Tuning a helical minibinder against a C_GCAxxG_C_C family protein

The starting design was an 89-residue minibinder that laid two helices against a mostly helical patch of its target, a C_GCAxxG_C_C family protein from Eubacteriales. All structures and outcomes here are computed predictions, untested by experiment.

Target sequence: MVKEVNFEDVKRDVIHAFTNGCMCSESVITIANKHWDLGMGDDIMAIATGFPFGFGDGGNVCGAVAAATMSLGKVFGRVIPGDPSYEKCTSLVRELNDDVIAKFGSALCPDLLEGYEFATPVRKEHCTEIVVTVLESFARIMERECGVHVCW

Starting binder: SRAARRRALLAERQRLRDRMAFTRRIIATLRRRLVEYRANHRAIGGTSPAAQTADRIVRMTRSEIQFDQRVLAMYQRDLAETLRQLAAL

Computed backbone of the complex, before any changes:
């Protein structure tokens, strides 16, 4: 676990990931893994590929929120079924989800994209803002819960 | 310190140049693919599901190029600012 994360570098990597062809969930989980040194394996990109467009274009939860949830699970999740310790993880996920809803009005992909033409750069720039917001919430949680200082 | 600031600005200049070169390569690749995708769409013709899919791929590829052009413009502005700060040291 790192001592410090530079959030300007995080934001720069979001833009780079989207330019490199990564989608929302792939960007969140790889950037969280890299900058917080979460120790996720080499296949984390593939694990995240199914979530964009509201879970395989299904119009459900935002892929960025899903990937942040997996990242919180890596840090705070239980590994033994029945372990009552799961509540800390689910409450932190709730906090992150509530941050997204507070800023954008929903955590569902179709609601977040309301009014955007999908095949436009403006839509992708909006998705960039959502990814940055999710990583901001993740950063605040990691700073509070794990002592990882964030340079904003 | 002035020296630490200069080192940081030089590192930022190099990072921006690398990101700009990468972005230009991606745009060039997408432009080549766009030529192929437009040809494929024309060859299918009509309004079948296959033609609609080919049209969607063309529109998405154009949109990706436009996004990357905006990113490149952002890097160009950031580089100009970095160079101005270096000159002011």
């Amino acid at each position: 676990m790192v001592k410090e994360v530079n959030f300007e570098d995080v934001k720069r990597d979001v833009i780079h990931a989207f330019t490199n062809g990564c989608m929302c969930s792939e960007s969140v989980i790889t950037i969280a893994n890299k900058h917080w040194d979460l120790g996720m394996g080499d296949d984390i990109m593939a694990i995240a590929t199914g979530f964009p467009f509201g879970f395989g274009d299904g119009g459900n939860v935002c892929g960025a929120v899903a990937a942040a949830t997996m990242s919180l699970g890596k840090v705070f999740g239980r590994v033994i079924p029945g372990d009552p310790s799961y509540e800390k993880c689910t409450s932190l996920v709730r906090e992150l989800n509530d941050d997204v809803i507070a800023k954008f009005g929903s955590a569902l992909c179709p609601d977040l994209l309301e009014g955007y033409e999908f095949a436009t750069p403006v839509r992708k720039e909006h998705c960039t803002e959502i990814v940055v917001t999710v990583l901001e919430s993740f950063a605040r949680i990691m700073e509070r819960e794990c002592g990882v200082h964030v340079c904003w | 310190s002035r020296a630490a600031r200069r080192r940081a600005l030089l590192a930022e200049r190099q990072r921006l140049r690398d990101r700009m070169a990468f972005t230009r390569r991606i745009i060039a690749t997408l432009r080549r693919r766009l030529v192929e995708y437009r040809a494929n769409h024309r060859a299918i013709g009509g309004t079948s599901p296959a033609a609609q899919t080919a049209d969607r791929i063309v529109r998405m590829t154009r949109s990706e190029i436009q996004f990357d052009q905006r990113v490149l413009a952002m890097y160009q502005r950031d580089l100009a600012e970095t160079l101005r700060q270096l000159a002011a040291l």

The binder's first helix ran along the target from R12 to N20. Its second helix covered the target's F118 to T120 loop and the helix after it, with binder F67 nestled among target F18, P121, K124 and E125. Each design below made one swap in the template, meaning the best design so far.

Predicted affinity for the D68S variant fell sharply. Binder D68 had only grazed target T19, yet with serine the binder could not be placed reliably. So light a contact does not explain the loss.

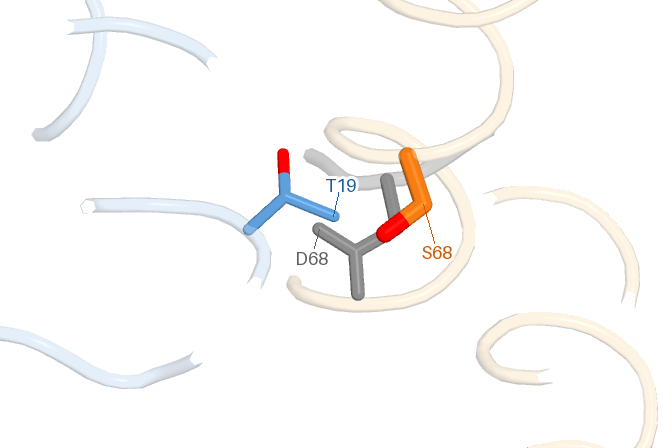
D68S beside target T19, with the old side chain in gray, the new one in orange and target residues in blue. The close-ups each come from a single predicted structure, whose polar contacts are dashed; the discussion ignores those that don't recur across predictions.

Carrying R15Y, the design was probably a stronger binder than the template. Binder R15 had pressed against target R12, putting like charges together. Tyrosine lay against both R12 and H16 of the target and hydrogen-bonded to H16, so it plausibly eased the repulsion while offering a broad surface for packing. Nearby, binder R19 traded its bonds to target D13 and the R12 backbone for a hydrogen bond to target T19, and binder F22 lost touch with H16. This design became the template.

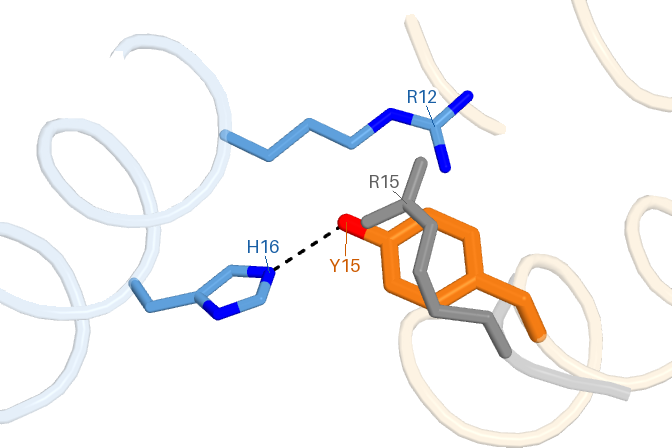
R15Y beside target R12 and H16.

The M60L variant showed much poorer predicted binding. Binder M60 had rested on F118 and A119 in the target's loop, and leucine left no dependable bound arrangement. Leucine is also hydrophobic, but its shorter, branched side chain may not reach where methionine does.

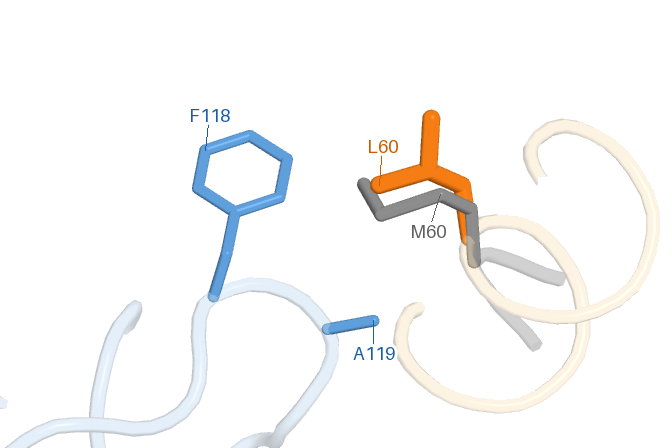
M60L beside target F118 and A119.

Binding was modelled for M60S, and the swap hurt it badly. No convincing complex emerged, perhaps because a small, polar serine cannot cover target F118 and A119 as methionine did.

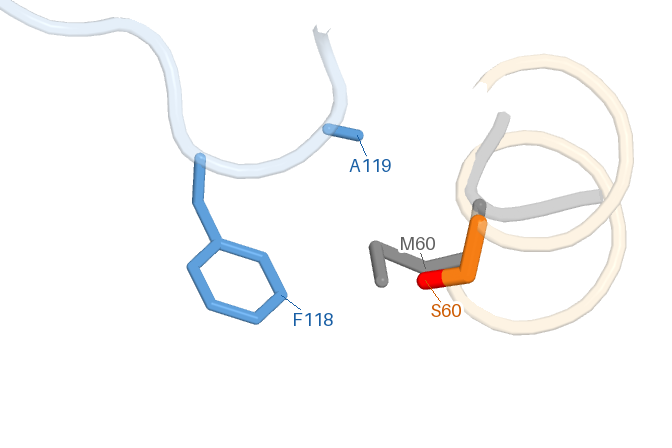
M60S beside target F118 and A119.

With R70N, predicted affinity dropped steeply. Binder R70 had leaned on target P121 and E125 and formed a salt bridge with the latter. Asparagine has neither the charge nor the length for that, which may be why the binder's position became uncertain.

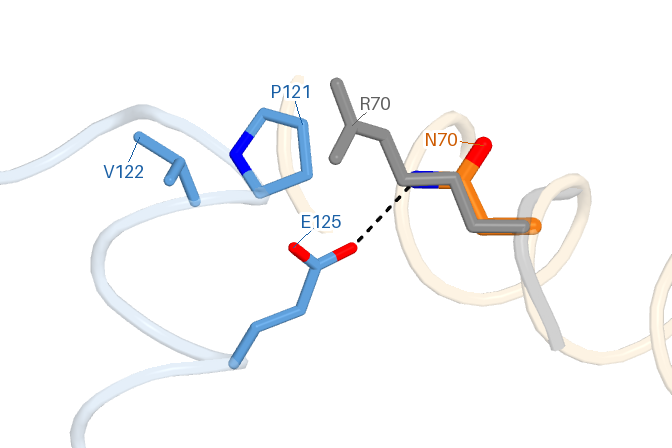
R70N beside target P121, V122 and E125.

The design carrying D68G was expected to bind far more weakly than the template. As with serine, no clear binding mode remained. Glycine may loosen the helix, but the faint contact between binder D68 and target T19 leaves it unexplained why both swaps cost so much.

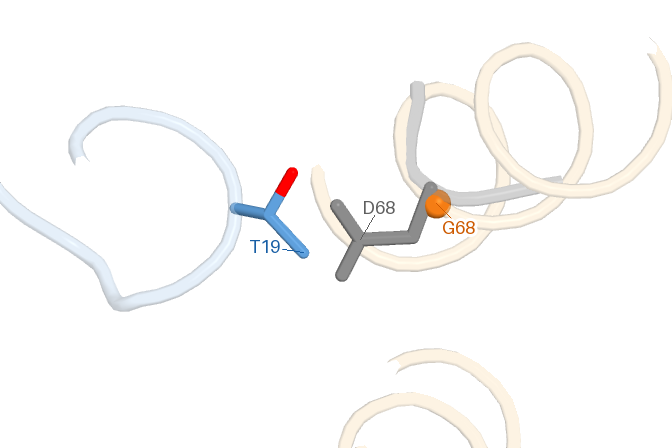
D68G beside target T19.

The Q66W variant showed far poorer computed binding. Binder Q66 had sat against target P121, and with tryptophan the complex was poorly defined. The large, rigid ring may not fit where a slender side chain lay.

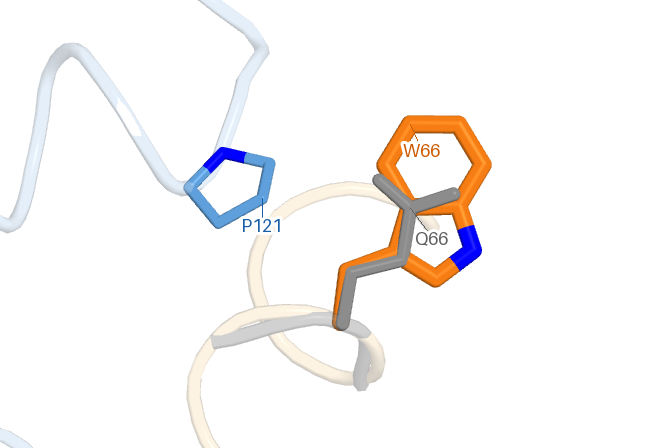
Q66W beside target P121.

When M60G was evaluated, it did heavy damage to predicted binding. Glycine left no side chain to meet target F118 and A119, and the binder found no settled position. Together with leucine and serine, this suggests that the loop favors methionine's long, flexible, nonpolar shape.

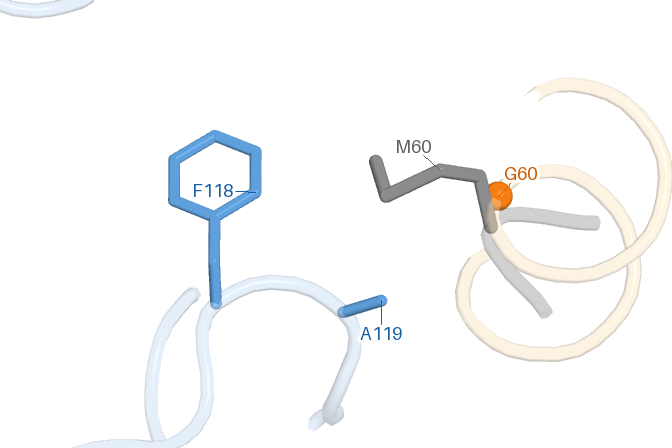
M60G beside target F118 and A119.

Predicted affinity for Y75T went down by a wide margin. Binder Y75 had only brushed target I15 and H16, but the threonine variant could not be positioned with confidence. Those marginal contacts do not account for so large an effect.

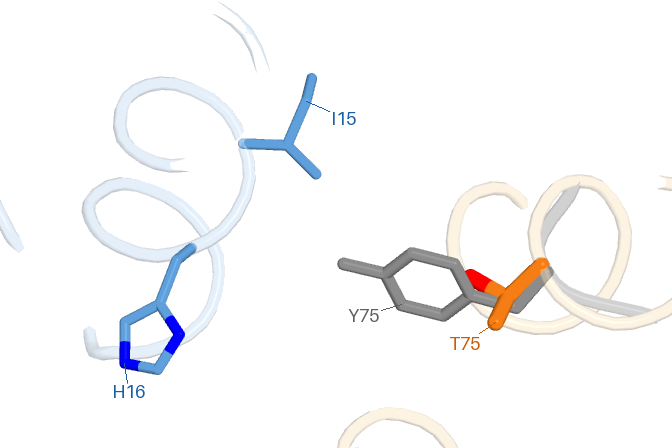
Y75T beside target I15 and H16.

Carrying I26L, the design was predicted to bind about as well as the template. Leucine settled against target T19, which isoleucine had only skimmed, and binder S63 picked up a hydrogen bond to the backbone of target A119. The added contacts brought no clear benefit, and the template kept I26.

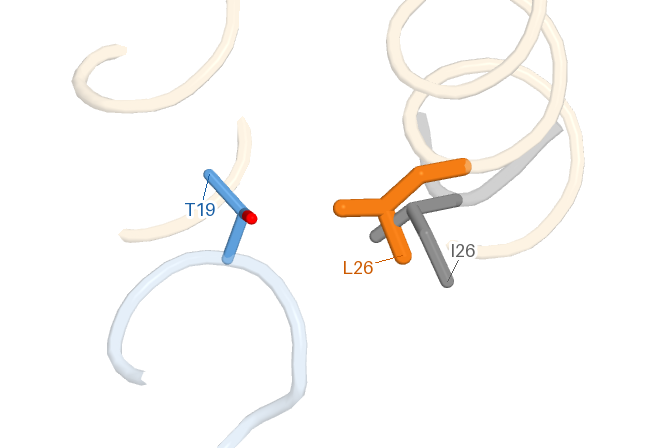
I26L beside target T19.

The Y75M variant showed poorer modelled binding. Methionine made no lasting contact in place of tyrosine's light touch on target I15 and H16, although binder F67 gained contact with target T19, and binder M74 with I15. Since threonine also fared poorly, the aromatic ring may help indirectly, perhaps by supporting the binder's shape.

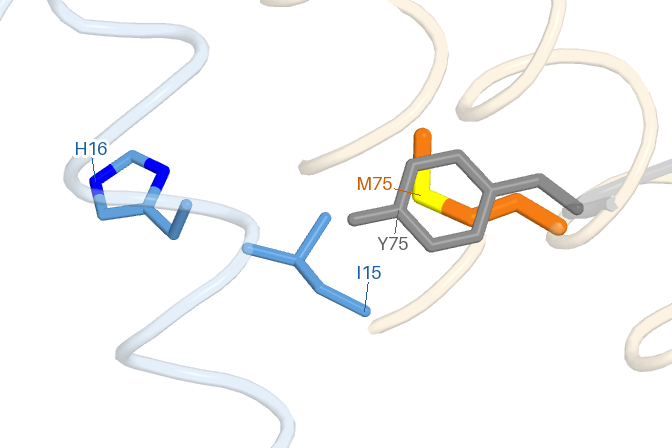
Y75M beside target I15 and H16.

Binding was computed for F67N, which hurt it severely. The binder's phenylalanine had filled the space among target F18, P121, K124 and E125, and asparagine gave no trustworthy complex. A small amide presumably cannot replace a ring that packs against aromatic, proline and side-chain carbon surfaces.

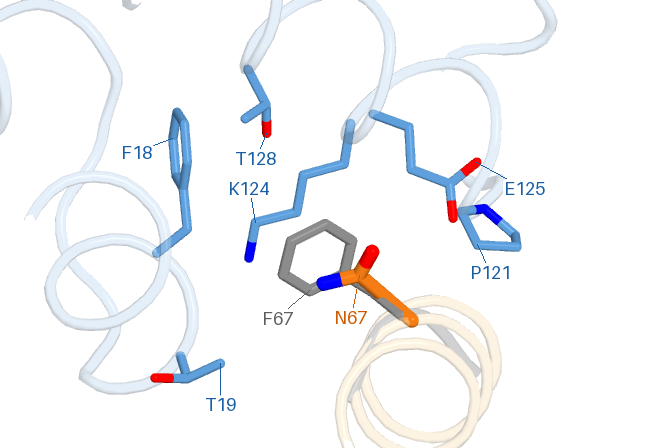
F67N, with the variant laid onto the template's pose, among target F18, T19, P121, K124, E125 and T128.

Predicted affinity for S63G stayed about the same. Binder S63 had touched target A119 and T120 and hydrogen-bonded to the T120 backbone, whereas glycine scarcely reached target A119 and P121. Binder Y15 also let go of target H16 and binder R19 lost its bond to target T19, while binder F22 gained contact with target N20. The serine's hydrogen bond thus seemed dispensable, but the swap was not carried forward.

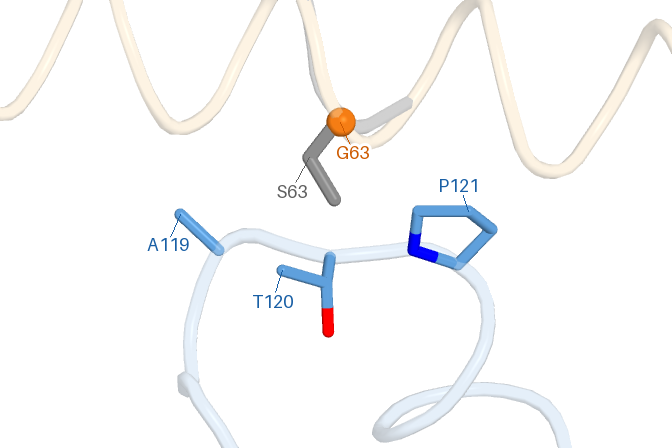
S63G beside target A119, T120 and P121.

With Q66V, the design was expected to be a much weaker binder than the template. Where glutamine had met target P121, valine gave no reliable fit. Valine is short, branched and less at home in a helix, and since tryptophan also did badly, a flexible, slender side chain may matter here.

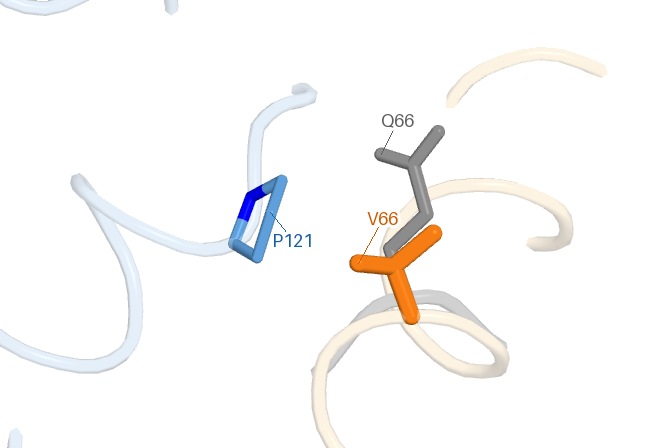
Q66V beside target P121.

The F67E variant showed much poorer predicted binding, with no well-defined complex. Like asparagine, glutamate removed the ring that had lain against target F18 and P121, which was probably the main cost. It would also bring a negative charge close to target E125.

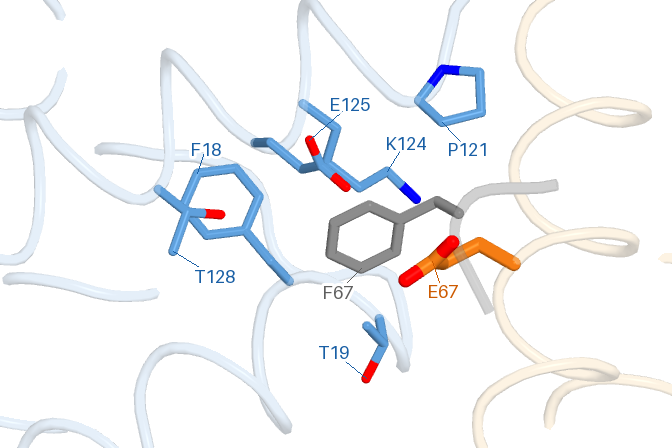
F67E among target F18, T19, P121, K124, E125 and T128.

Binding was modelled for Y15Q, which weakened it. Glutamine hydrogen-bonded to target R12 but gave up tyrosine's packing on R12 and its contacts with target H16. Binder R19 went back from target T19 to D13 and the R12 backbone, and binder F22 regained H16. Glutamine is neutral too, so tyrosine's advantage likely involved its ring as well as its lack of charge.

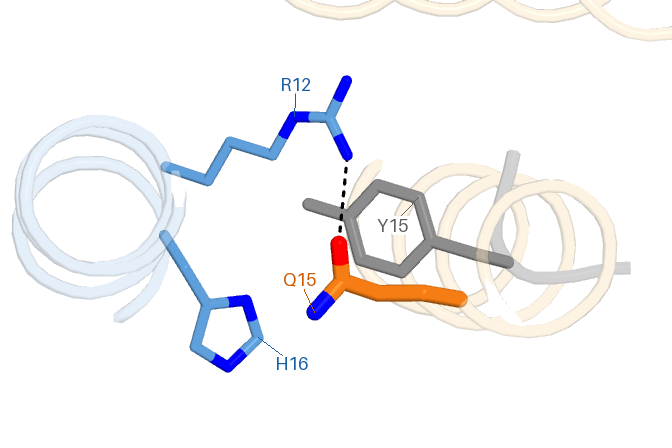
Y15Q beside target R12 and H16.

Predicted affinity for the E64D variant went up. Binder E64 had both lain along target K124 and formed a salt bridge with it, and aspartate kept just the bridge. Binder F22 gained contact with target H16 and N20, while binder Y15 lost its packing and hydrogen bond with H16. The shorter acid may hold the charge pair with less flexibility to give up, or let the helices seat a little differently. This design, with R15Y+E64D, became the template.

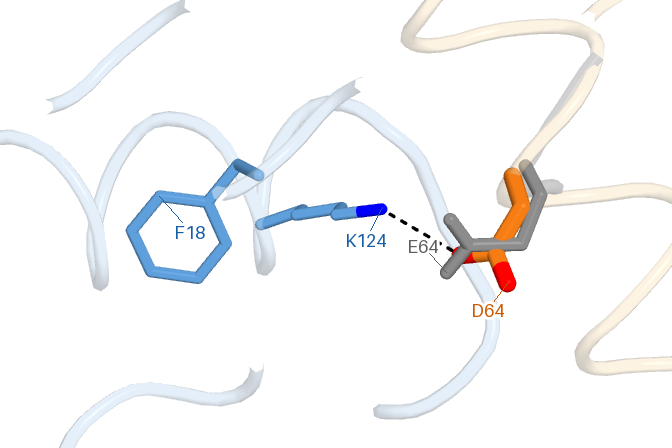
E64D beside target F18 and K124.

Carrying R19E, the design was predicted to bind more strongly than the template. Binder R19 had rested on target H16 and hydrogen-bonded to it, and glutamate kept only the hydrogen bond. The contacts alone do not explain the gain, though an acid may be more comfortable than arginine near the positively charged target R12. The swap was kept.

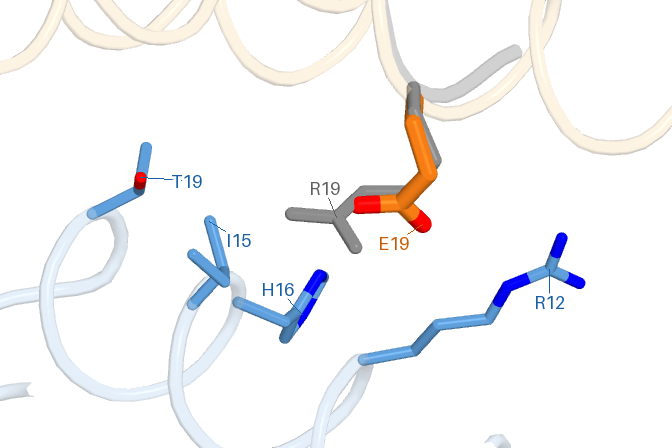
R19E beside target R12, I15, H16 and T19.

The best design overall was R15Y+R19E+E64D, predicted to bind far better than the start.

Its sequence: SRAARRRALLAERQYLRDEMAFTRRIIATLRRRLVEYRANHRAIGGTSPAAQTADRIVRMTRSDIQFDQRVLAMYQRDLAETLRQLAAL

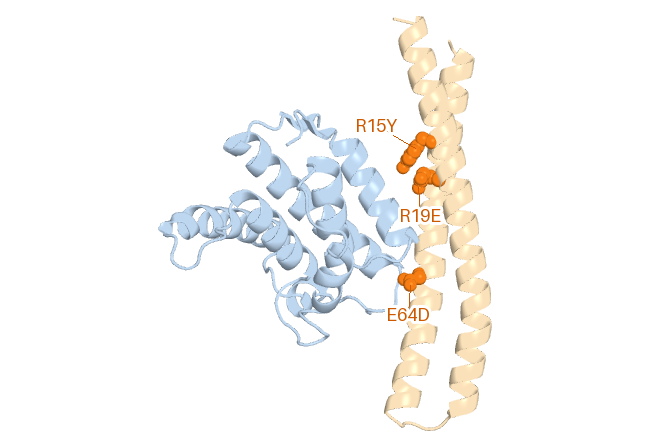
The whole final complex, with the target in pale blue, the binder in pale orange and the side chains changed by R15Y+R19E+E64D as orange spheres.

Against this target, the predictions favor a binder anchored through its second helix. That means an aromatic F67 among target F18, P121, K124 and E125, a long, flexible M60 on target F118 and A119, and a slender Q66 against target P121. Complementary charges flank these, with the binder's short D64 pairing with target K124 and its long R70 with target E125. On the first helix, the predictions favor keeping positive charge away from target R12: binder E12 forms a salt bridge with it, Y15 lays a neutral ring against it, and E19 hydrogen-bonds to nearby target H16. Binder F22 covers target H16, T19 and N20.

Binder position 26 tolerated leucine and position 63 tolerated glycine. The predictions argue against polar replacements for F67, shorter side chains at 60 or 70, and bulky or branched ones at 66. They also favor keeping binder D68 and Y75, which made little contact with the target but were costly to replace.